# Designing a minibinder against a Flavicella DUF6706 family protein

The target is a DUF6706 family protein from Flavicella.

Target sequence: MTNKQVIQAKAAFQSLPSATIDKAFIDRSLDETVNYESSYLKHIELITADLYVEVMTSPDFKEGGLSVTYDRSVYKNLAIQIYTKYEDDKLSDLMGFSDGIEDATELW

Starting binder sequence: SNDEKEIVILKKEILETIEQTIELISKANLSDEAKNRIYKTLAEKQERVRKQESVEELIMWKLMARVSRFLVKIMLKRQ

A model of the two together, with the target as the first chain:
């Protein structure tokens, strides 16, 4: 199973253009055509988080599945957990903190 | 709840995370007035944590405290 197939298997990403997935692999410097190995786990999780952000921000997001409803806050929370785990700089962009240390201390 | 041991562990982890955030703020390039406002806010959060008995709330607060600490770290590096 290739790295791309691992990502594409997730139901959350079924509505995303293939090019969006391809770009996420480029952005994280992981070859999407190589077979998955456990050594790629960090890269795969970060790509997953980046794509959760794409799903939650897509103006064309469809909730048309009869048995499944996607909640934007669920995708945001999943991305937050991953970015926090790996201390990834995209956490600040996701949380909307561009310049406020005091704002970061008041999140909760 | 029967998870009293989990509550103790969660509180300890959150309080340690807040203490680490306080240490980061002490080194920030902020006015003394801004630092003192933040210390007051963080001290109030510490007291809220000490009083919280809900495992579900403490789990959420643990995540948010870690997010907050990391965002402060990022912003300090950008100074």
């Amino acid at each position: 199973m290739t790295n791309k197939q691992v990502i594409q298997a997730k139901a959350a990403f079924q509505s995303l253009p293939s090019a969006t997935i391809d770009k996420a692999f480029i952005d994280r410097s992981l070859d999407e055509t190589v077979n998955y190995e456990s050594s790629y786990l960090k890269h795969i999780e970060l790509i997953t988080a980046d794509l959760y952000v794409e799903v939650m921000t897509s103006p064309d997001f469809k909730e048309g599945g009869l048995s499944v409803t996607y909640d934007r806050s669920v995708y945001k929370n999943l991305a937050i957990q991953i970015y926090t785990k790996y201390e990834d700089d995209k956490l600040s962009d996701l949380m909307g903190f561009s310049d406020g240390i005091e704002d970061a201390t008041e999140l909760w | 709840s029967n998870d009293e041991k989990e509550i103790v562990i969660l509180k300890k982890e959150i309080l340690e995370t807040i203490e680490q955030t306080i240490e980061l703020i002490s080194k920030a390039n902020l006015s003394d007035e801004a630092k003192n406002r933040i210390y007051k806010t963080l001290a109030e959060k510490q007291e809220r944590v000490r009083k919280q008995e809900s495992v579900e709330e403490l789990i959420m607060w643990k995540l948010m405290a870690r997010v907050s600490r990391f965002l402060v770290k990022i912003m300090l590096k950008r100074q």

All structures and binding changes described here are computed predictions, not measurements.

## V67A and M75G

In the starting binder's third helix, Val67 packs against target Thr84 and Leu91, and Met75 against target Phe97, Gly100 and Ile101. Do V67A and M75G undermine what this baseline does well?

Prediction: No, they improve on it greatly, and the mutant becomes the baseline. Both smaller residues only graze the target, but binder Ser68, Phe70 and Gln79 gain contacts with target Leu107, Asp89 and Ile101, respectively. Less bulk may let the helix settle closer, though neither substitution can be credited alone.

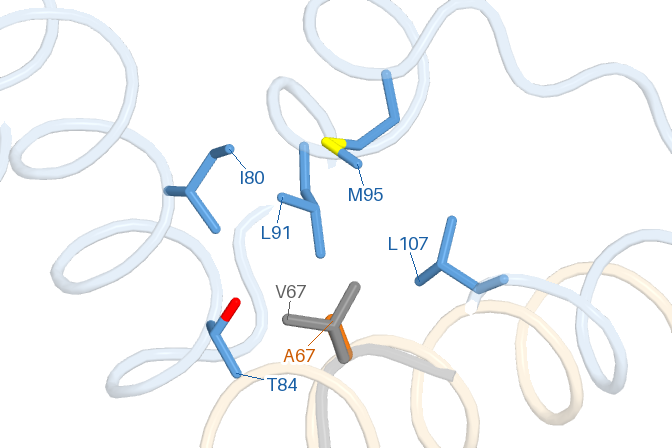
V67A near target Thr84, Leu91 and Leu107, with the old side chain gray, the new one orange and target residues blue. Throughout, dashed lines are the polar contacts of just the one model drawn; a bond that most other predictions lack is treated as absent in the text.

## R37H and R69A

Binder Arg37, in the second helix, forms a salt bridge with target Glu102, while binder Arg69, in the third, brushes target Glu87. How would a mutant carrying R37H and R69A fare?

Prediction: Likely worse than the baseline. His37 merely grazes target Glu106, and Ala69 makes no lasting contact. Removing positive charge beside this acidic surface probably accounts for the loss.

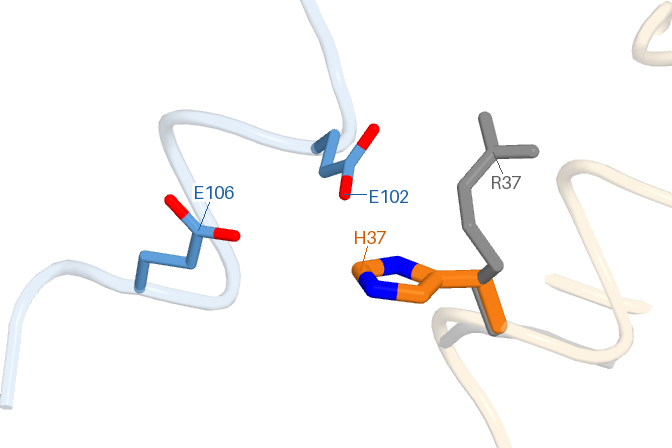
R37H with target Glu102 and Glu106.

## I25V and I38M

Binder Ile25, in the first helix, lightly touches target Ile101 and Thr105, and binder Ile38 rests against target Glu102 and Thr105. Is the I25V and I38M mutant better, worse or the same?

Prediction: About the same, so the baseline stays. Val25 keeps its light contacts, Met38 also reaches target Ile101, and binder Leu42 packs against target Thr105, while binder Gln79 loses target Ile101. These hydrophobic swaps seem only to redistribute the packing.

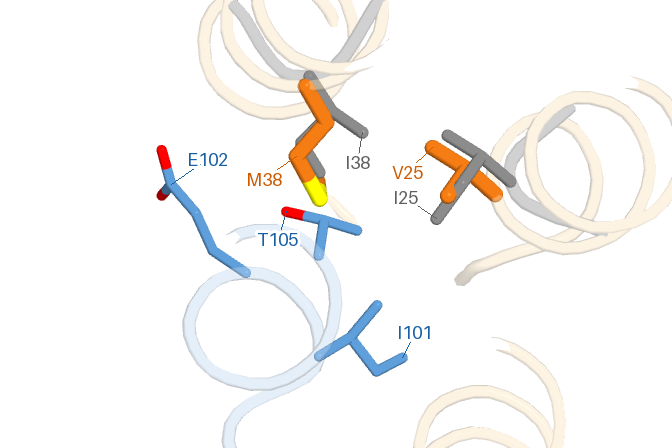
I38M and I25V beside target Ile101, Glu102 and Thr105.

## A67D and L71T

Binder Ala67 grazes target Thr84, Leu91 and Leu107. One turn along, binder Leu71 packs against target Leu91, Ser92 and Phe97. Following A67D and L71T, how does binding compare with the baseline?

Prediction: It is far worse, and the binder cannot be placed reliably on the target. A charge and a short polar side chain probably both suit this largely hydrophobic patch poorly.

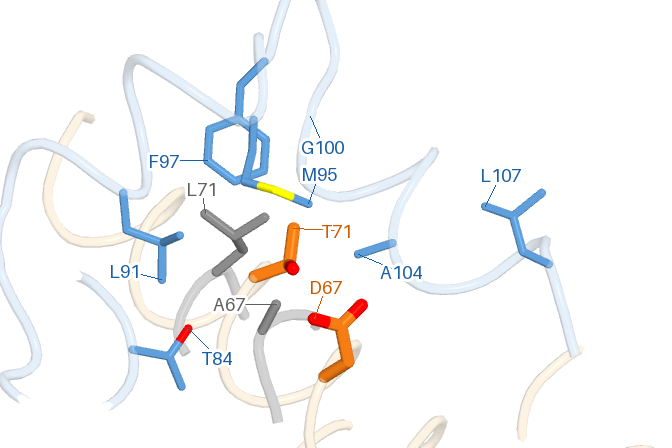
L71T and A67D shown with target Thr84, Leu91, Phe97 and Leu107.

## K45L and I74Q

Binder Lys45 lies against target Trp108 and hydrogen-bonds to its backbone, while binder Ile74 packs against target Phe97. Is there any benefit from K45L and I74Q?

Prediction: None, the pair is a liability. Leu45 keeps the packing but cannot make the hydrogen bond, and Gln74 trades Phe97 for a hydrogen bond to target Asp89. Binder Met64 and Phe70 also lose target Leu107 and Asp89, respectively. The new polar contact apparently cannot repay these losses.

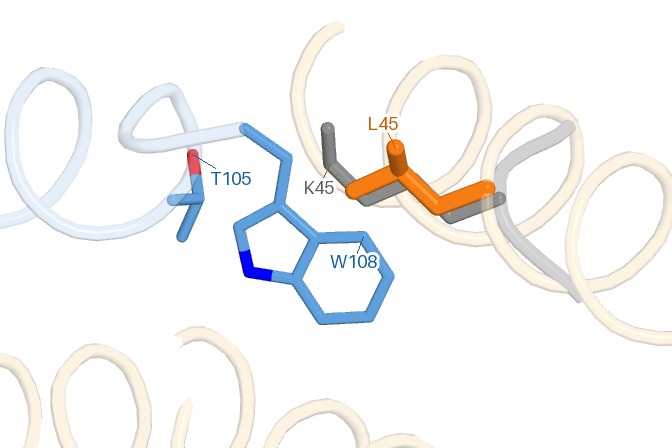
K45L beside target Thr105 and Trp108.

## I38L and S68H

Binder Ile38 contacts target Glu102 and Thr105. Binder Ser68 hydrogen-bonds to the backbone of target Ala104 and touches target Leu107. Do I38L and S68H undermine the baseline?

Prediction: Yes, severely. Leu38 keeps the same partners, whereas His68 gives up serine's hydrogen bond and makes new ones to target Thr105 and Trp108. Binder Thr41 gains target Thr105, but binder Val49 loses Trp108 and Gln79 loses target Ile101. The bulky ring may disturb the surrounding fit, although it is not tested alone.

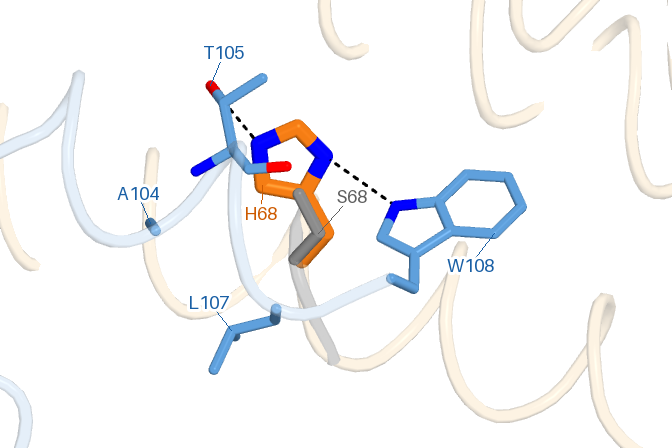
S68H among target Ala104, Thr105, Leu107 and Trp108.

## A34K

Binder Ala34, in the second helix, has no persistent contact with the target. How would the binder fare with A34K?

Prediction: Likely on par with the baseline, which is retained. Lys34 only skims target Glu102. An opposite charge nearby seems to offer little without a settled salt bridge.

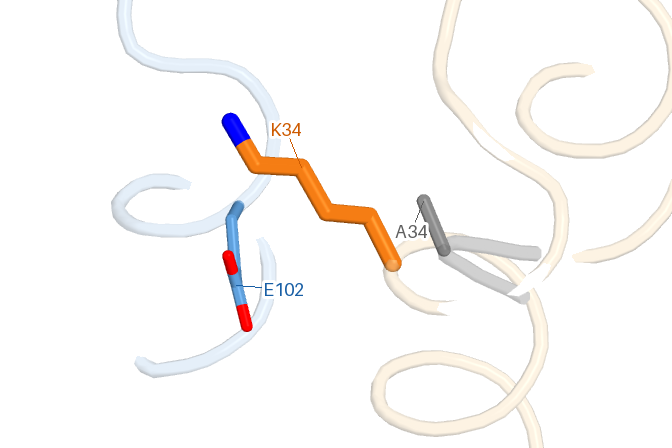
A34K near target Glu102.

## E33D and M60N

Neither Glu33, in the binder's second helix, nor Met60, in its third, touches the target consistently. Do E33D and M60N make binding better, worse or the same?

Prediction: Better, and this mutant becomes the baseline. Asp33 and Asn60 make no stable target contacts either, so the contacts do not explain the gain.

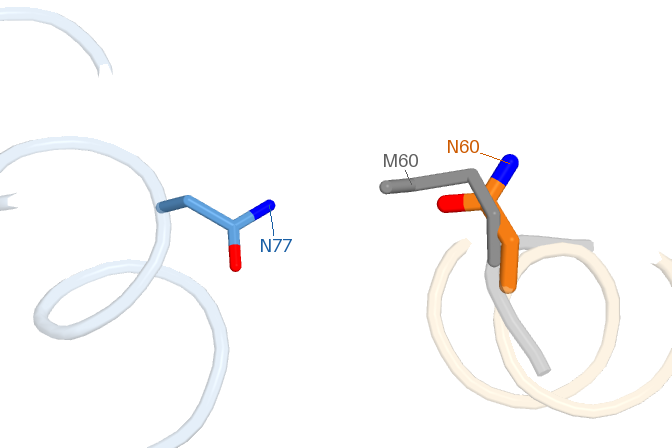
M60N shown with target Asn77.

## M64Y and F70L

Binder Met64 packs against target Leu107 and Trp108, and binder Phe70 spans target Glu87, Asp88, Asp89 and Leu91. After M64Y and F70L, how does the binder compare?

Prediction: It binds much worse than the baseline. Tyr64 keeps its partners, adds target Ile80 and hydrogen-bonds to target Asn77, but Leu70 retains only Glu87 and Leu91. Binder Leu63 and Arg78 lose packing against target Thr84 and Asp99, respectively. Reduced coverage at position 70 and crowding at 64 could both contribute.

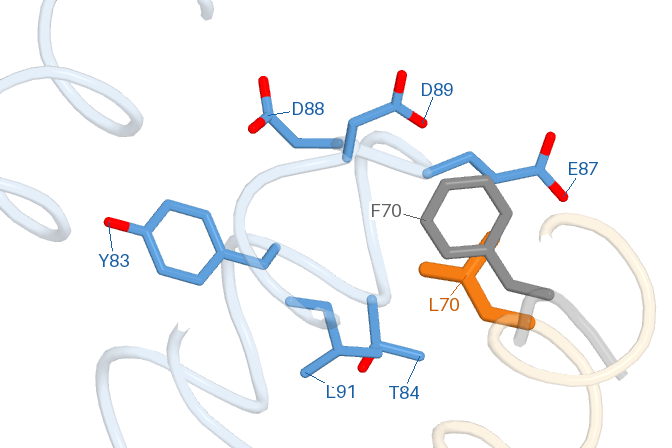
F70L against target Glu87, Asp88, Asp89 and Leu91.

## K77R

Binder Lys77, near the end of the third helix, holds no regular contact with the target. Does K77R bring any benefit?

Prediction: Yes, and it is carried into the baseline. Arg77 forms a salt bridge with target Asp89. Since the charge is unchanged, arginine's longer reach and broad guanidinium group probably make the difference.

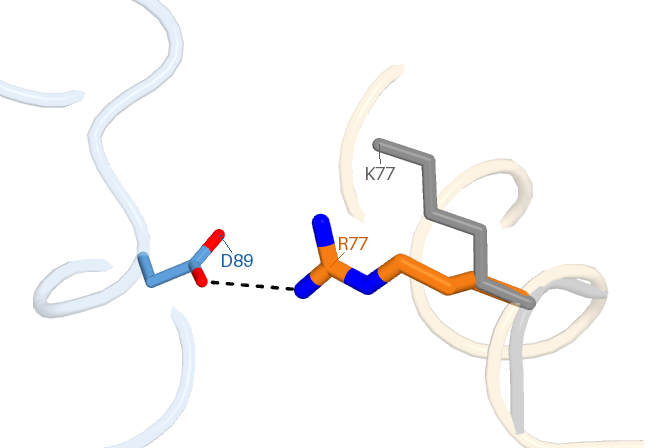
K77R beside target Asp89.

## L42M and G75A

Binder Leu42 just touches target Thr105, and binder Gly75 sits lightly against target Phe97, Asp99 and Ile101. Do L42M and G75A undermine the baseline?

Prediction: Yes, they weaken binding. Met42 remains a marginal contact. Ala75 packs against Ile101, but binder Val72 loses that residue and binder Ile74 loses Phe97. Even a methyl group may hold the helix away here, consistent with the earlier gain when Met75 is removed, though both comparisons include another substitution.

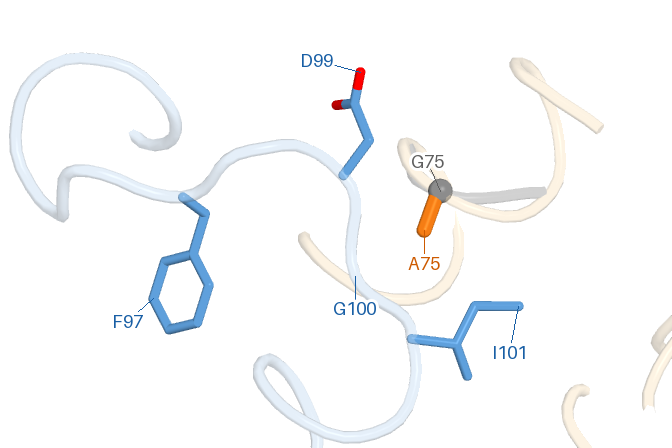
G75A near target Phe97, Asp99, Gly100 and Ile101.

## L71I and R78T

Binder Leu71 sits against target Leu91, Ser92 and Phe97. Binder Arg78 packs and forms a salt bridge with target Asp99, and hydrogen-bonds to the backbone of target Ser98. How would L71I with R78T fare?

Prediction: Likely far worse than the baseline. Thr78 loses hold of the target, and Ile71 exchanges Ser92 for target Met95 and Ala104. Binder Leu42 gains target Thr105, but binder Ile74 and Gln79 lose Phe97 and target Ile101. Isoleucine branches closer to the backbone than leucine and may shift the helix, although either substitution could be responsible.

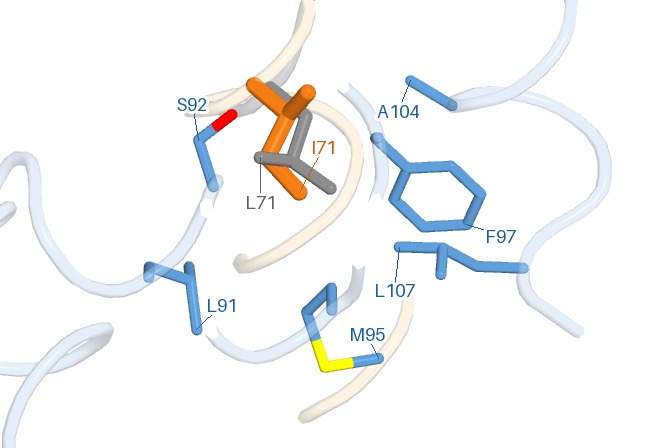
L71I among target Leu91, Ser92, Met95, Phe97 and Ala104.

## R78L

Binder Arg78 engages target Ser98 and Asp99 through its hydrogen bond and salt bridge. Is R78L alone better, worse or the same?

Prediction: About the same, and Arg78 stays. Leu78 only brushes Ser98, so arginine's polar contacts appear dispensable, perhaps because water competes for them. This casts suspicion on L71I in the previous mutant, though threonine need not behave like leucine.

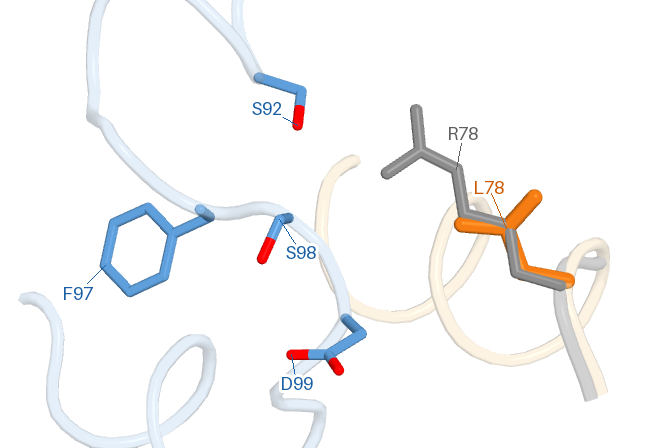
R78L near target Ser98 and Asp99.

## F70L

Binder Phe70 covers target Glu87, Asp88, Asp89 and Leu91. With F70L as the only substitution, how does binding compare?

Prediction: It is worse than the baseline. Leu70 again loses Asp88 and Asp89, while binder Ile74 moves from target Phe97 to Asp89 and Ser92. The broad aromatic ring appears to cover this loop in a way leucine cannot. The larger loss with M64Y, on an earlier baseline, hints that tyrosine adds its own cost.

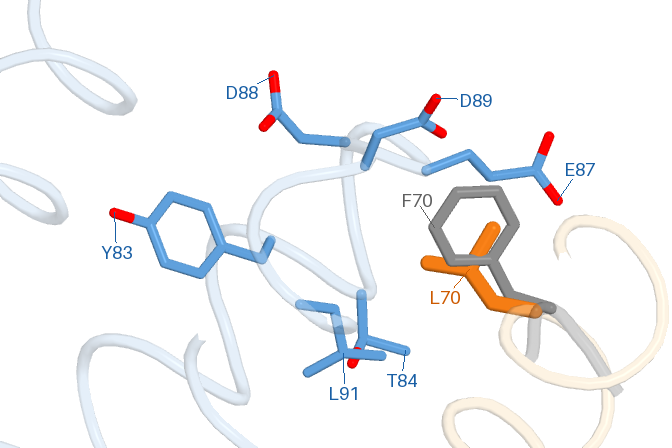
F70L with target Glu87, Asp88, Asp89 and Leu91.

## R37I and W61D

Binder Arg37 pairs with target Glu102, and binder Trp61 packs against target Trp108. Is anything gained from R37I and W61D?

Prediction: No, binding suffers. Ile37 loses the salt bridge, and Asp61 still touches Trp108 but offers a charge in place of an aromatic surface. Binder Lys45 and Arg48 gain hydrogen bonds to the target backbone and Leu42 gains packing, while Ser68 and Gln79 lose packing. Either substitution could explain the decline.

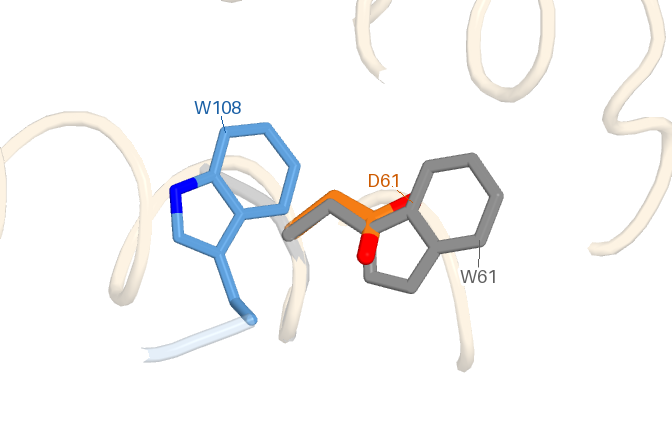
W61D beside target Trp108.

## T41G

Binder Thr41, in the second helix, makes glancing contact with target Thr105 and Glu106. Does T41G undermine the baseline?

Prediction: No, it keeps pace, but is not adopted. Gly41 has no lasting target contact, while binder Ile25 now packs against Thr105. The threonine side chain seems to contribute little.

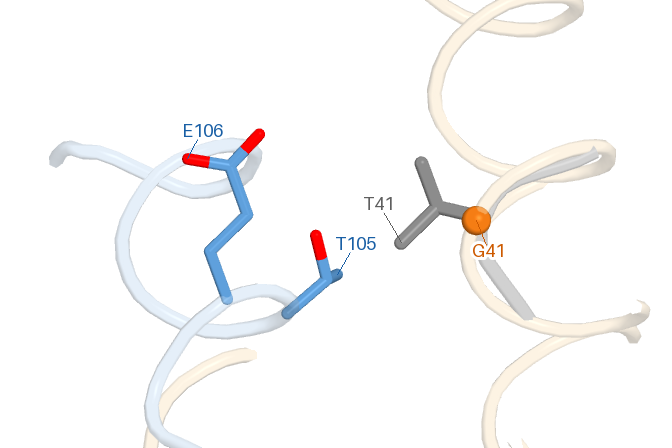
T41G near target Thr105 and Glu106.

## F70M and R78H

Binder Phe70 lies across target Glu87, Asp88, Asp89 and Leu91, and binder Arg78 holds target Ser98 and Asp99. How would the binder fare with F70M and R78H?

Prediction: Likely much worse than the baseline. Met70, like leucine, keeps only Glu87 and Leu91, and His78 just grazes Asp89. Binder Leu63 and Ile74 lose target Thr84 and Phe97. Losing the phenyl ring probably matters, though histidine may add to the damage.

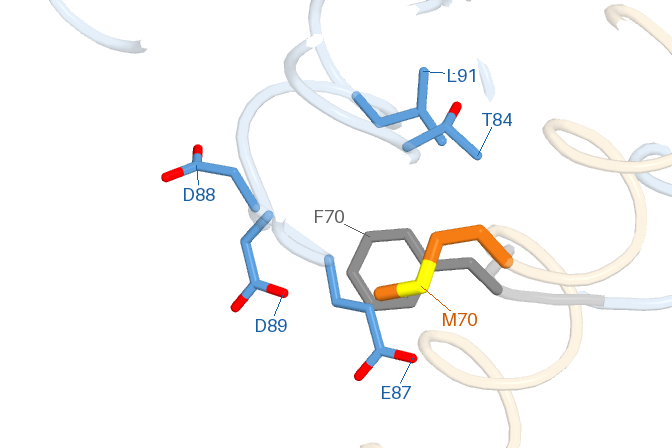
F70M against target Glu87, Asp88, Asp89 and Leu91.

## A67E and L71I

Binder Ala67 and Leu71 flank target Leu91, with Leu71 also contacting target Ser92 and Phe97. Are A67E and L71I better, worse or the same for binding?

Prediction: Far worse, with no dependable bound arrangement emerging. Ile71 still allows a modelled complex when paired with R78T, whereas both mutants with an acid at position 67 lack a convincing one. Burying negative charge there is therefore the likelier cause.

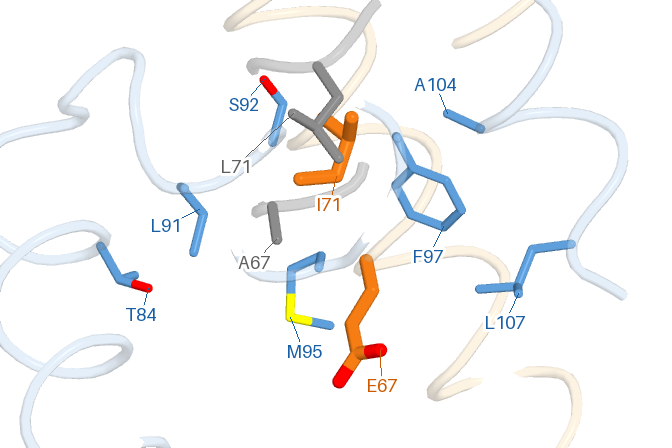
L71I and A67E shown with target Thr84, Leu91, Phe97 and Leu107.

## I74V and L76T

Binder Ile74 packs against target Phe97, and binder Leu76 against target Ile101. Following I74V and L76T, how does the binder compare?

Prediction: It binds far worse than the baseline. Val74 no longer keeps contact with the target, Thr76 still touches Ile101, and binder Arg77 loses its salt bridge to target Asp89. Trimming both hydrophobic side chains may loosen this end of the helix.

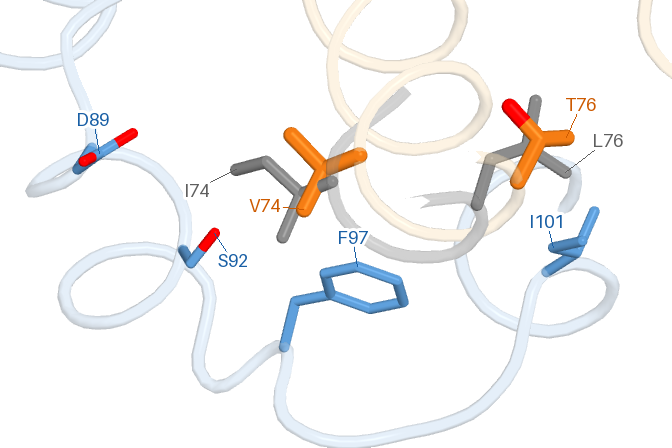
I74V and L76T near target Asp89, Phe97 and Ile101.

## The final design

The best design carries E33D, M60N, V67A, M75G and K77R. It is predicted to bind far better than the starting binder, with a confidently modelled interface.

Final binder sequence: SNDEKEIVILKKEILETIEQTIELISKANLSDDAKNRIYKTLAEKQERVRKQESVEELINWKLMARASRFLVKIGLRRQ

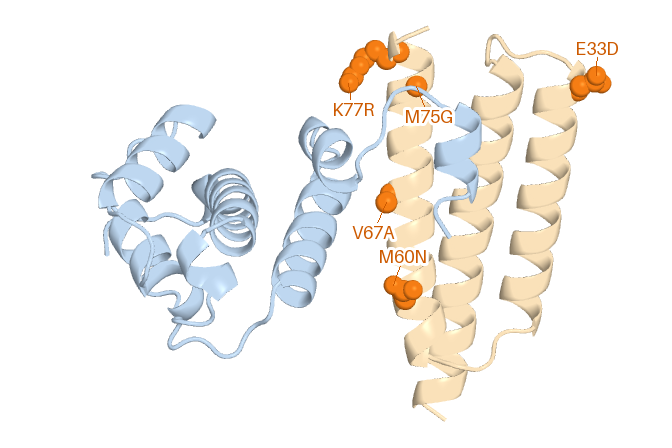
The whole final complex, with the target pale blue, the binder pale orange and side chains that differ from the start as orange spheres.

## What this target wants

The predictions favor a close fit along the binder's third helix. Small residues, Ala67 and Gly75, accompany hydrophobic Leu71, Ile74 and Leu76, which cover target Leu91, Phe97 and Ile101. Binder Ser68 supplies a compact hydrogen bond to the backbone of target Ala104. Around target Trp108, the binder keeps a hydrophobic pocket of Ile14, Ile18, Val49, Trp61, Met64 and Ala65, with Lys45 bonding to the target backbone.

The clearest predicted preferences, from single substitutions, are binder Phe70 across the target's acidic loop and binder Arg77 reaching target Asp89. Binder Arg37, paired with target Glu102, also looks worth keeping, while positions 34, 41 and 78 each tolerate a substitution. Binder Asp33 and Asn60 are favored together for reasons the contacts leave open.

The predictions argue against replacing binder Phe70 with leucine or methionine, acids at 67, added bulk at 64, 68 or 75, isoleucine or threonine at 71, and shorter or polar residues at 74 and 76. Most of these warnings come from paired substitutions, so individual blame remains an inference.